Our target is the protein listed as Guanosine-3',5'-bis, from Thermus scotoductus.

Target sequence: MATLEVLAQDRAGLLRDVMQVVAEAGKSALGSETRILGPIARIRLRLIVQDGERESLVQAIKSVKSVQEVRWV

Starting nanobody sequence: QVQLVESGGRLVQTGGSLRLSCAASGDTFSLLIVGWFRQAPGKEREFVAAILWNVGIAYYADSVAGRFTISRDNAKNTVALQMNSLKPEDTAIYYCAAVLSDDYTLRFDYWGQGTQVTVSS

Backbone model:
Amino acid sequence: MATLEVLAQDRAGLLRDVMQVVAEAGKSALGSETRILGPIARIRLRLIVQDGERESLVQAIKSVKSVQEVRWV
Amino acid sequence: QVQLVESGGRLVQTGGSLRLSCAASGDTFSLLIVGWFRQAPGKEREFVAAILWNVGIAYYADSVAGRFTISRDNAKNTVALQMNSLKPEDTAIYYCAAVLSDDYTLRFDYWGQGTQVTVSS
Repeated sequence: MATLEVLAQDRAGLLRDVMQVVAEAGKSALGSETRILGPIARIRLRLIVQDGERESLVQAIKSVKSVQEVRWV
Repeated sequence: QVQLVESGGRLVQTGGSLRLSCAASGDTFSLLIVGWFRQAPGKEREFVAAILWNVGIAYYADSVAGRFTISRDNAKNTVALQMNSLKPEDTAIYYCAAVLSDDYTLRFDYWGQGTQVTVSS
């Protein structure tokens, strides 16, 4: 189990669009948390992923509108 | 724990420029967001600018957009605020502040002591 952290400019539909990418990758979040600070959103997702899947998921989520940083924490 | 120390505040004339610096020390690997806030006498503290530490993306208050630039210096542990076209309304104590990546909350919990900027007519 690993935690993925997304920093993005906040907007309507941000979490939905991130979760759509996660679902398209065949994953479900075991937990999620979103915090907002002004225009910045931090989304943390708990996921079960294999080591070989980590980078492709990061790149997929980076393609979501207004996402600025994605990393495993 | 991080410690933040501001420098560079001074008296300048209207229309002038000034560069503030914020030196971070301690657990700097945990920095997530570094920002600048200011407080004028008799007013509430207000947001000025912030930078995402790792990727360098910046955010600005409307009142300073186009005049101020926040950047991360080559030393990696310093953040600068370049202030151009200064107005008397920019007179304030300027504070550097930080959000750490390991904080449960997403808040500016770490603050410097401030540096005074005074813009004269």

Every structure and binding effect here is computed, and none is measured.

We begin with two substitutions in the binder, numbering each chain sequentially: N to R at position 54 and Y to F at position 104. N54, in CDR2, hydrogen-bonds to target E69, while Y104, in CDR3, makes a backbone hydrogen bond with target R42. With both in place, the binder is predicted to roughly match the starting design, which remains our reference, the best so far. R54 forms a salt bridge with target E69 but sits near the positive target R71, and CDR3 rearranges its backbone bonds. Gains and costs may cancel.

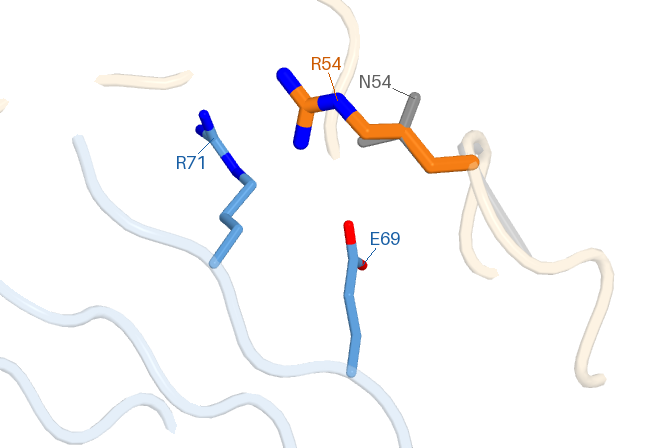
N to R at position 54, with the old side chain gray, the new one orange, and target E69 and R71 blue. In every panel, a dashed line is a polar contact in that particular model; the text goes by what most predictions agree on, which may be fewer bonds.

Next come Y to Q at position 59 and V to T at position 99. Y59, in CDR2, rests against target P39 and I40 and hydrogen-bonds to Q68; V99, in CDR3, only grazes target L37. The predicted effect on binding the target: unfavorable. No reliable pose emerges, so the loss of the aromatic ring is only a possible cause.

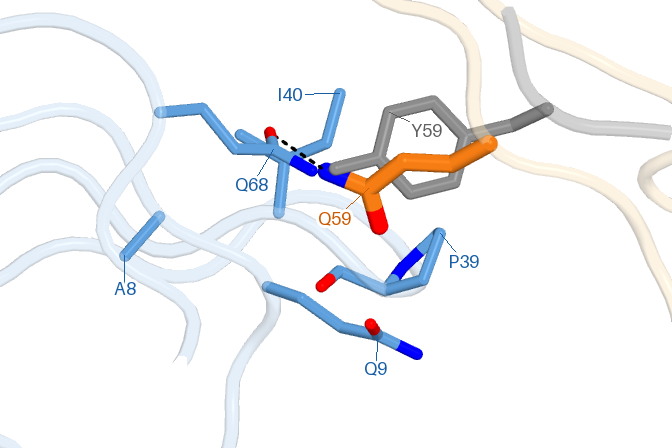
Y to Q at position 59, near target P39, I40 and Q68.

Now take L to F at position 32, N to S at 54, V to S at 99 and S to N at 101. L32, in CDR1, contacts target L7, N54 bonds to target E69, V99 brushes target L37, and S101 has a backbone bond with target R44. The set leaves the nanobody a far weaker binder in the prediction. Its placement is uncertain, and we cannot single out a culprit.

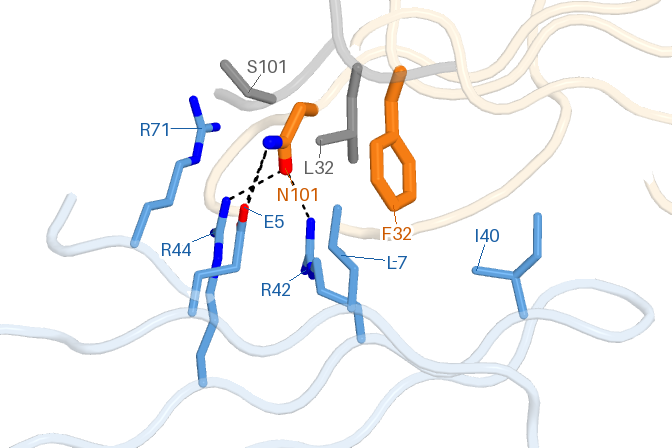
L to F at position 32 and S to N at 101, with target L7, R42 and R44.

Consider Y to D at position 59 with Y to H at 104. The first tyrosine meets target P39, I40 and Q68, and the second has its backbone bond with target R42. Looking at this pair, the computed verdict is strongly unfavorable. There is no dependable structure, but a charge may be poorly tolerated against the target's nonpolar P39 and I40.

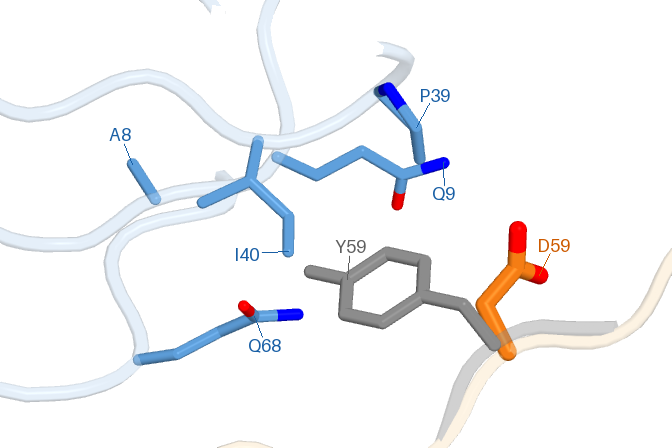
Y to D at position 59, laid onto the reference pose near target P39, I40 and Q68.

Within CDR3, we have Y to R at position 104 and L to R at 106. Y104 bonds through the backbone to target R42, and L106 nestles among target R35, I36, L37 and R42. In our computational screen, the pair is predicted to weaken binding greatly. The geometry is unresolved, though added positive charges could well be repelled by those target arginines.

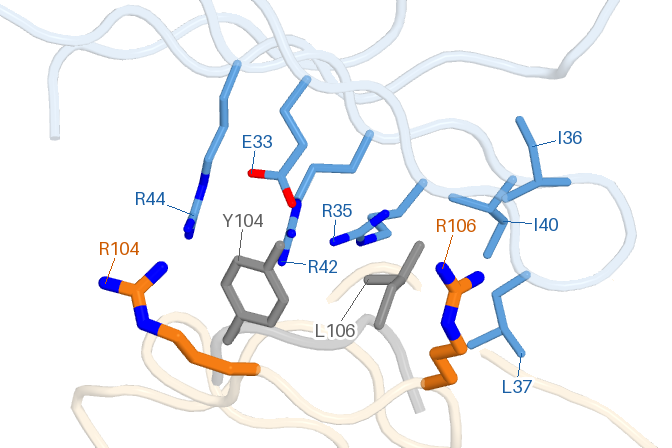
L to R at position 106 and Y to R at 104, laid onto the reference pose by target R35, L37 and R42.

Over in CDR1, the substitutions are L to Y at position 32 and I to E at 33. The original residues touch target L7 and I40, respectively. Assuming the binder acquires both, the complex is expected to be far less stable. We have no trustworthy pose, but more polar side chains plausibly suit these hydrophobic partners badly.

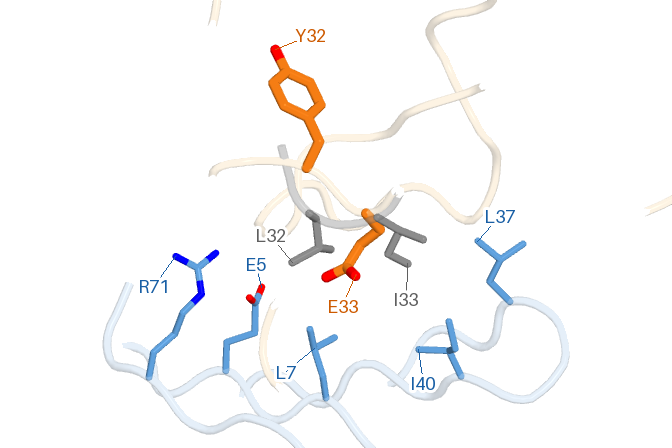
I to E at position 33 and L to Y at 32, laid onto the reference pose by target L7 and I40.

Another design combines Y to R at position 59 with L to F at 106. Y59 contacts target P39, I40 and Q68, while L106 lies against target R35 through L37 and R42. With these in place, the modelled binder appears to underperform the reference. R59 hydrogen-bonds to target Q9 and Q68 but gives up P39, and F106 reaches further, to target L7 and I40. Losing the tyrosine may outweigh that extra packing.

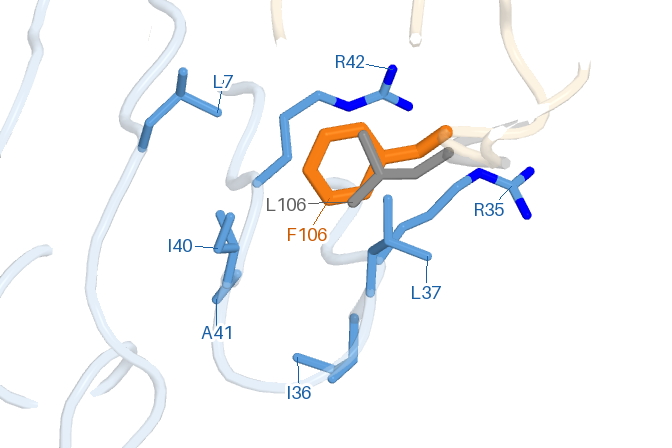
L to F at position 106, among target L7, R35, L37, I40 and R42.

Now N to R at position 54 returns, alongside T to E at 105. N54 bonds to target E69, and T105, in CDR3, scarcely reaches target R42. The predicted effect on binding: favorable, so both substitutions enter the new reference. R54 forms a salt bridge with target E69, still close to R71, and E105 forms one with target R35. Since R54 earlier appeared in a neutral design, the glutamate may matter more, but neither is tested alone.

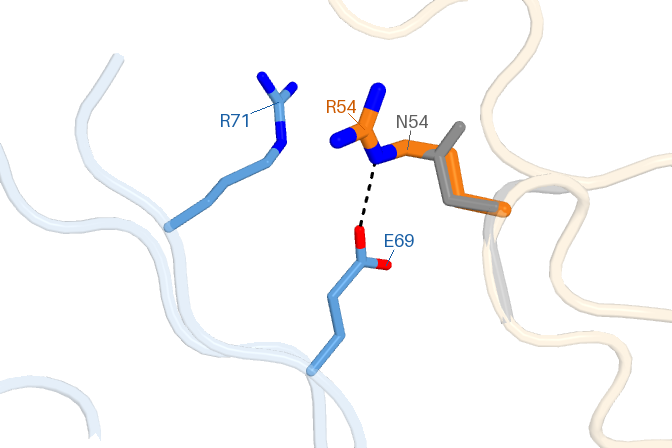
N to R at position 54, beside target E69 and R71.

From there we take R to D at position 54, Y to T at 104, E to S at 105 and L to V at 106. R54 and E105 hold those salt bridges, Y104 now also packs and hydrogen-bonds with target E33 and R35, and L106 covers target R35 through L37 and R42. The combination leaves a much weaker predicted binder, with no credible pose. An aspartate facing target E69 and a smaller side chain at binder position 106 are both reasonable suspects.

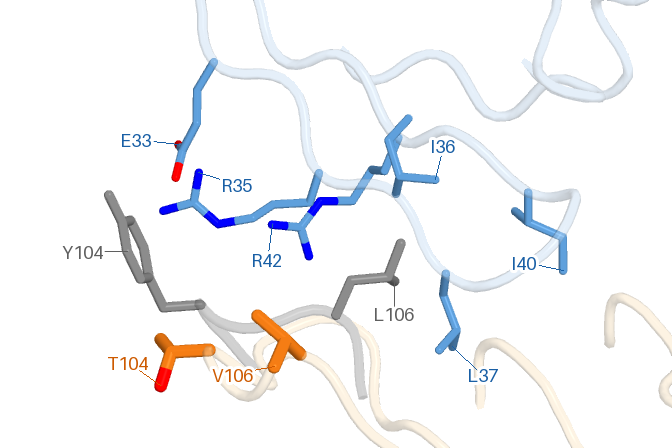
L to V at position 106 and Y to T at 104, laid onto the reference pose by target E33, R35 and L37.

The next design has I to T at position 57, S to E at 101, Y to E at 104 and L to F at 106. I57, in CDR2, leans on target Q68, and S101 has its backbone bond with target R44. Y104 engages target E33, R35 and R42, and L106 meets target R35 through L37 and R42. Looking at all four, the computed verdict is favorable, and this becomes the reference.

T57 hydrogen-bonds to target Q68, while binder Y59 loses its own bond there. E101 and E104 form salt bridges with target R71 and R44, respectively, although E104 approaches the negative target E33. F106 extends to target L7, I40 and A41, and binder L52 picks up target I40. Acidic groups on an arginine-rich surface and fuller hydrophobic packing could both contribute.

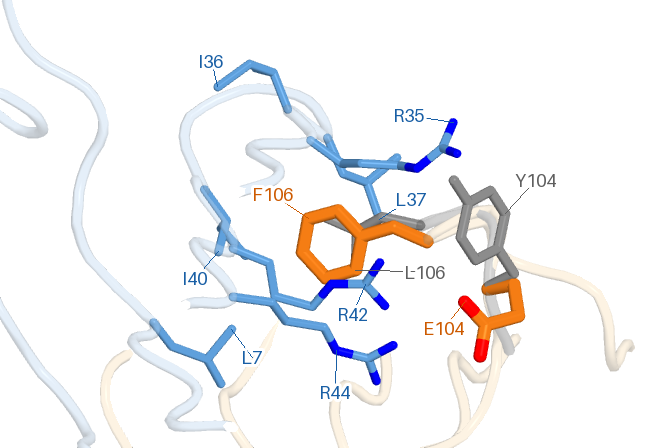
L to F at position 106 and Y to E at 104, with target L7, R35, I40 and R44.

Two reversions follow, T to I at position 57 and E to T at 105. T57 hydrogen-bonds to target Q68, and E105 pairs with target R35. In our screen, they are predicted to weaken binding. I57 keeps the packing without the hydrogen bond, T105 hardly reaches target R35, and binder E104 loses its backbone bond with target R42. These polar residues seem useful, at least jointly.

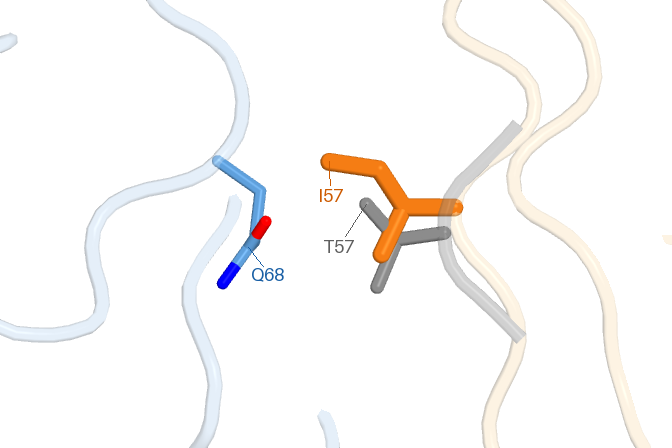
T to I at position 57, beside target Q68.

Now consider F to M at position 106 and F to I at 108, both in CDR3. F106 spans the patch around target L7, L37 and I40, and F108 lies against target L37. Assuming the binder acquires both, the complex is predicted to be less stable. I108 retains its contact, but M106 loses target L7, I36, I40 and A41. Although binder L52 gains target L7, a flexible methionine probably fills the space less well than a ring.

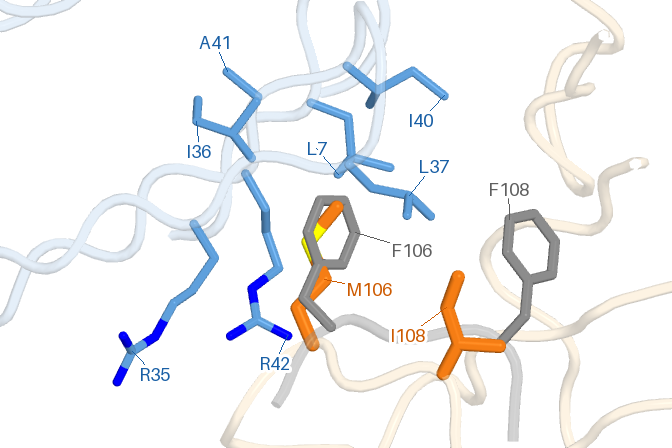
F to M at position 106 and F to I at 108, with target L7, I36, L37 and I40.

Next are L to G at position 32 and E to G at 105. L32 touches target L7, and E105 pairs with target R35. With the glycines in place, the binder is predicted to fall far short of the reference. G32 makes no lasting contact, and G105 only skims target R35. Binder E101 also loses its backbone bond with target R44, and F106 its contact with target A41. Lost side chains and looser loops may both be responsible.

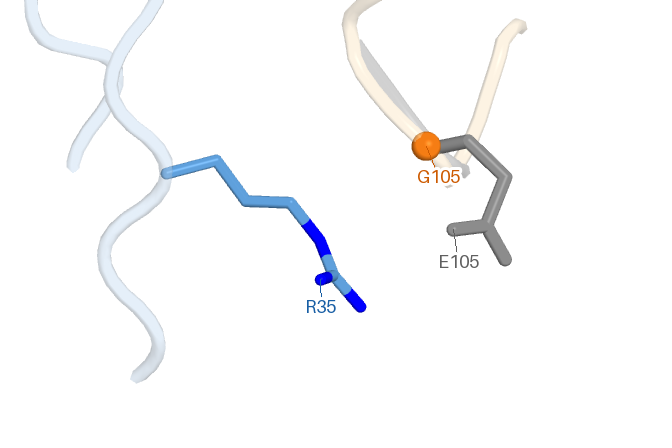
E to G at position 105, beside target R35.

We turn to F to L at position 29 and E to D at 105. F29, in CDR1, has no consistent target contact, while E105 has its salt bridge with target R35. The predicted effect on binding: essentially none, and the reference stays. L29 likewise finds no partner, and the shorter D105 only just reaches target R35. So that salt bridge seems dispensable, perhaps provided a negative charge remains nearby.

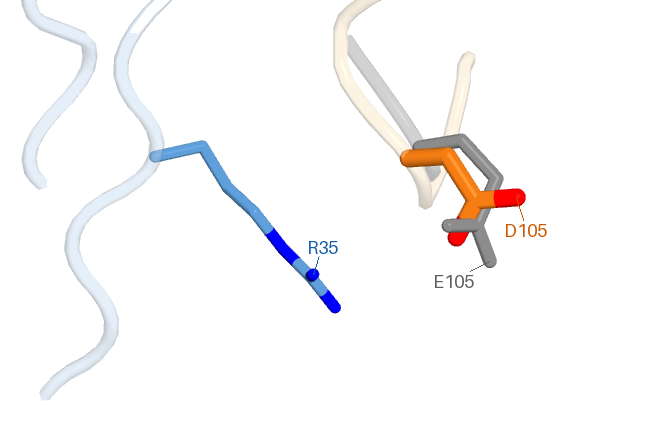
E to D at position 105, beside target R35.

Then we have L to V at position 32 and L to N at 52. L32 sits against target L7, and L52, in CDR2, against target I40 and Q68. The pair leaves the nanobody a far weaker binder as modelled. V32 all but loses target L7, N52 trades its packing for a hydrogen bond to target E69, and binder F106 slips off target I36 and A41. The new bond apparently cannot repay the lost packing.

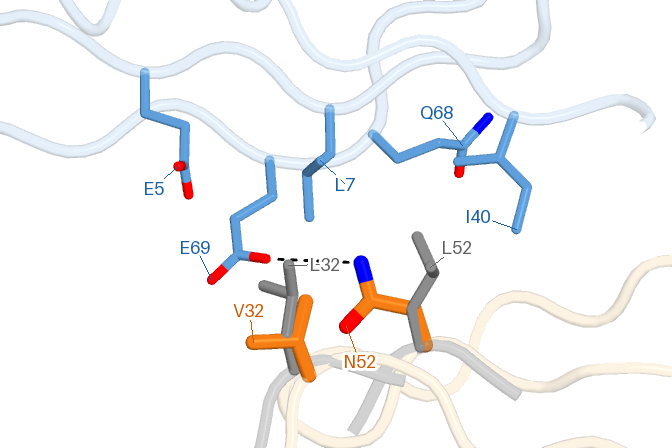
L to N at position 52 and L to V at 32, with target L7, I40, Q68 and E69.

Take R to N at position 54, V to Y at 99, E to Q at 101 and F to W at 106. R54 and E101 form salt bridges with target E69 and R71, respectively, V99 grazes target L37, and F106 covers the hydrophobic patch. Looking at this set, the computed verdict is strongly unfavorable. Without a reliable pose, we can only suggest that removing charges and crowding in larger rings carry a cost.

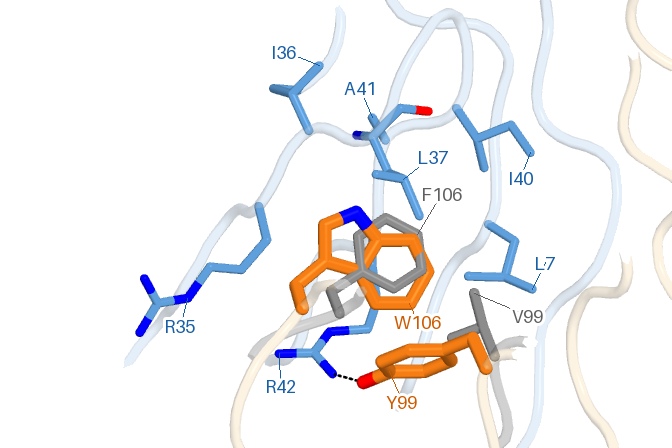
F to W at position 106 and V to Y at 99, with target L7, L37, I40 and R42.

Now we have I to V at position 33 and F to Y at 108. I33 touches target I40, and F108 touches target L37. In our computational screen, the pair is predicted to strengthen binding, and both are carried into the reference. V33 and Y108 keep the same partners, while binder F106 loses target A41. The contacts do not explain this gain.

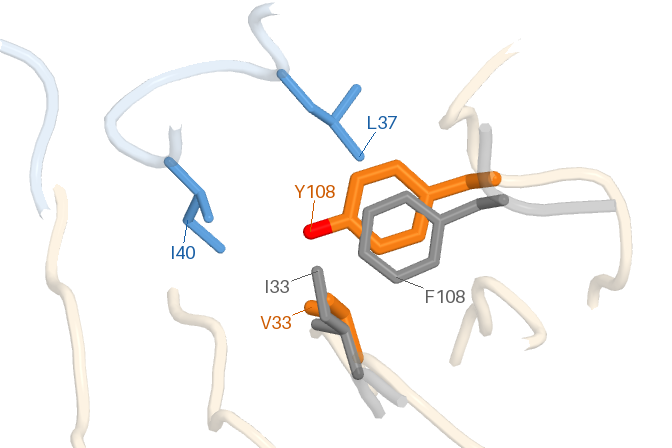
I to V at position 33 and F to Y at 108, with target L37 and I40.

Consider V to G at position 33, D to S at 103, F to Y at 106 and Y to L at 108. V33 contacts target I40, D103 has a backbone bond with target R42, F106 fills the hydrophobic patch, and Y108 rests on target L37. Assuming the binder acquires all four, the complex is expected to be much less stable. The binder cannot be placed with confidence; reduced packing or a buried hydroxyl at its position 106 might be responsible.

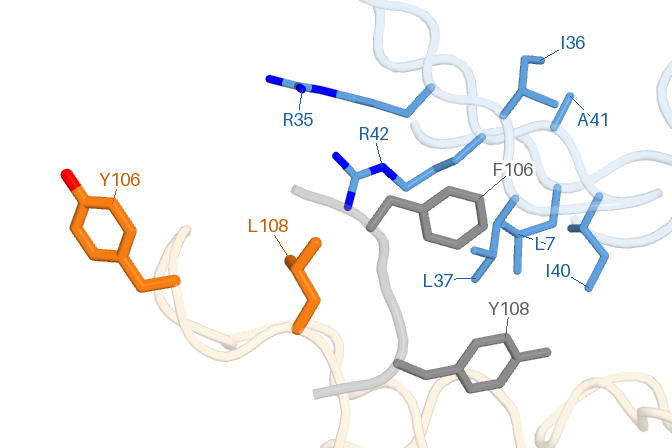
F to Y at position 106 and Y to L at 108, laid onto the reference pose by target L7, L37, I40 and R42.

The best design overall therefore carries V33, R54, T57, E101, E104, E105, F106 and Y108. It is predicted to bind far better than the starting nanobody, with a confidently modelled interface.

Its sequence is: QVQLVESGGRLVQTGGSLRLSCAASGDTFSLLVVGWFRQAPGKEREFVAAILWRVGTAYYADSVAGRFTISRDNAKNTVALQMNSLKPEDTAIYYCAAVLEDDEEFRYDYWGQGTQVTVSS

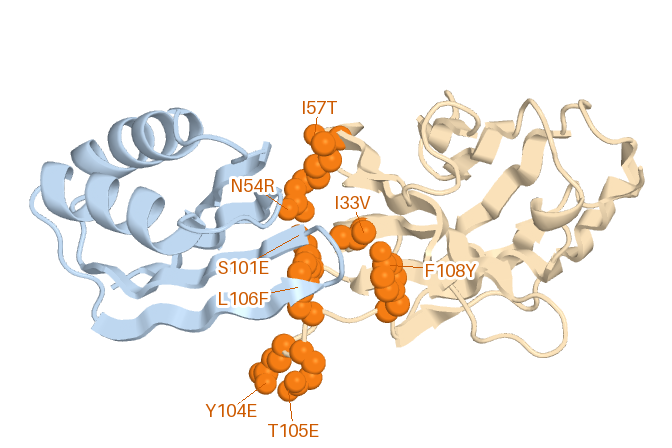
The whole final complex, with the target pale blue, the binder pale orange, and side chains that differ from the start as orange spheres.

So what does this target want from a binder? The predictions favor a hydrophobic center over target L7, L37, P39 and I40. On the binder, that means phenylalanine at 106, leucines at 32 and 52, a small branched side chain at 33, and tyrosines at 59 and 108. Because substitutions always arrive in groups, these individual preferences remain inferences.

Around that center, the predictions favor an acidic CDR3 facing the target's arginines. Binder E101 pairs with target R71, either acid seems to serve at binder position 105 near target R35, and backbone hydrogen bonds tie the loop to target R42 and R44. In CDR2, the favored design sets arginine at 54 against target E69 and a hydrogen-bonding threonine at 57 against target Q68.

The predictions disfavor designs that put arginines at binder positions 104 and 106, shrink L32, make position 33 or 52 polar, or replace Y59. They also disfavor every tested design that exchanges the binder's F106, whether for methionine, tryptophan or tyrosine.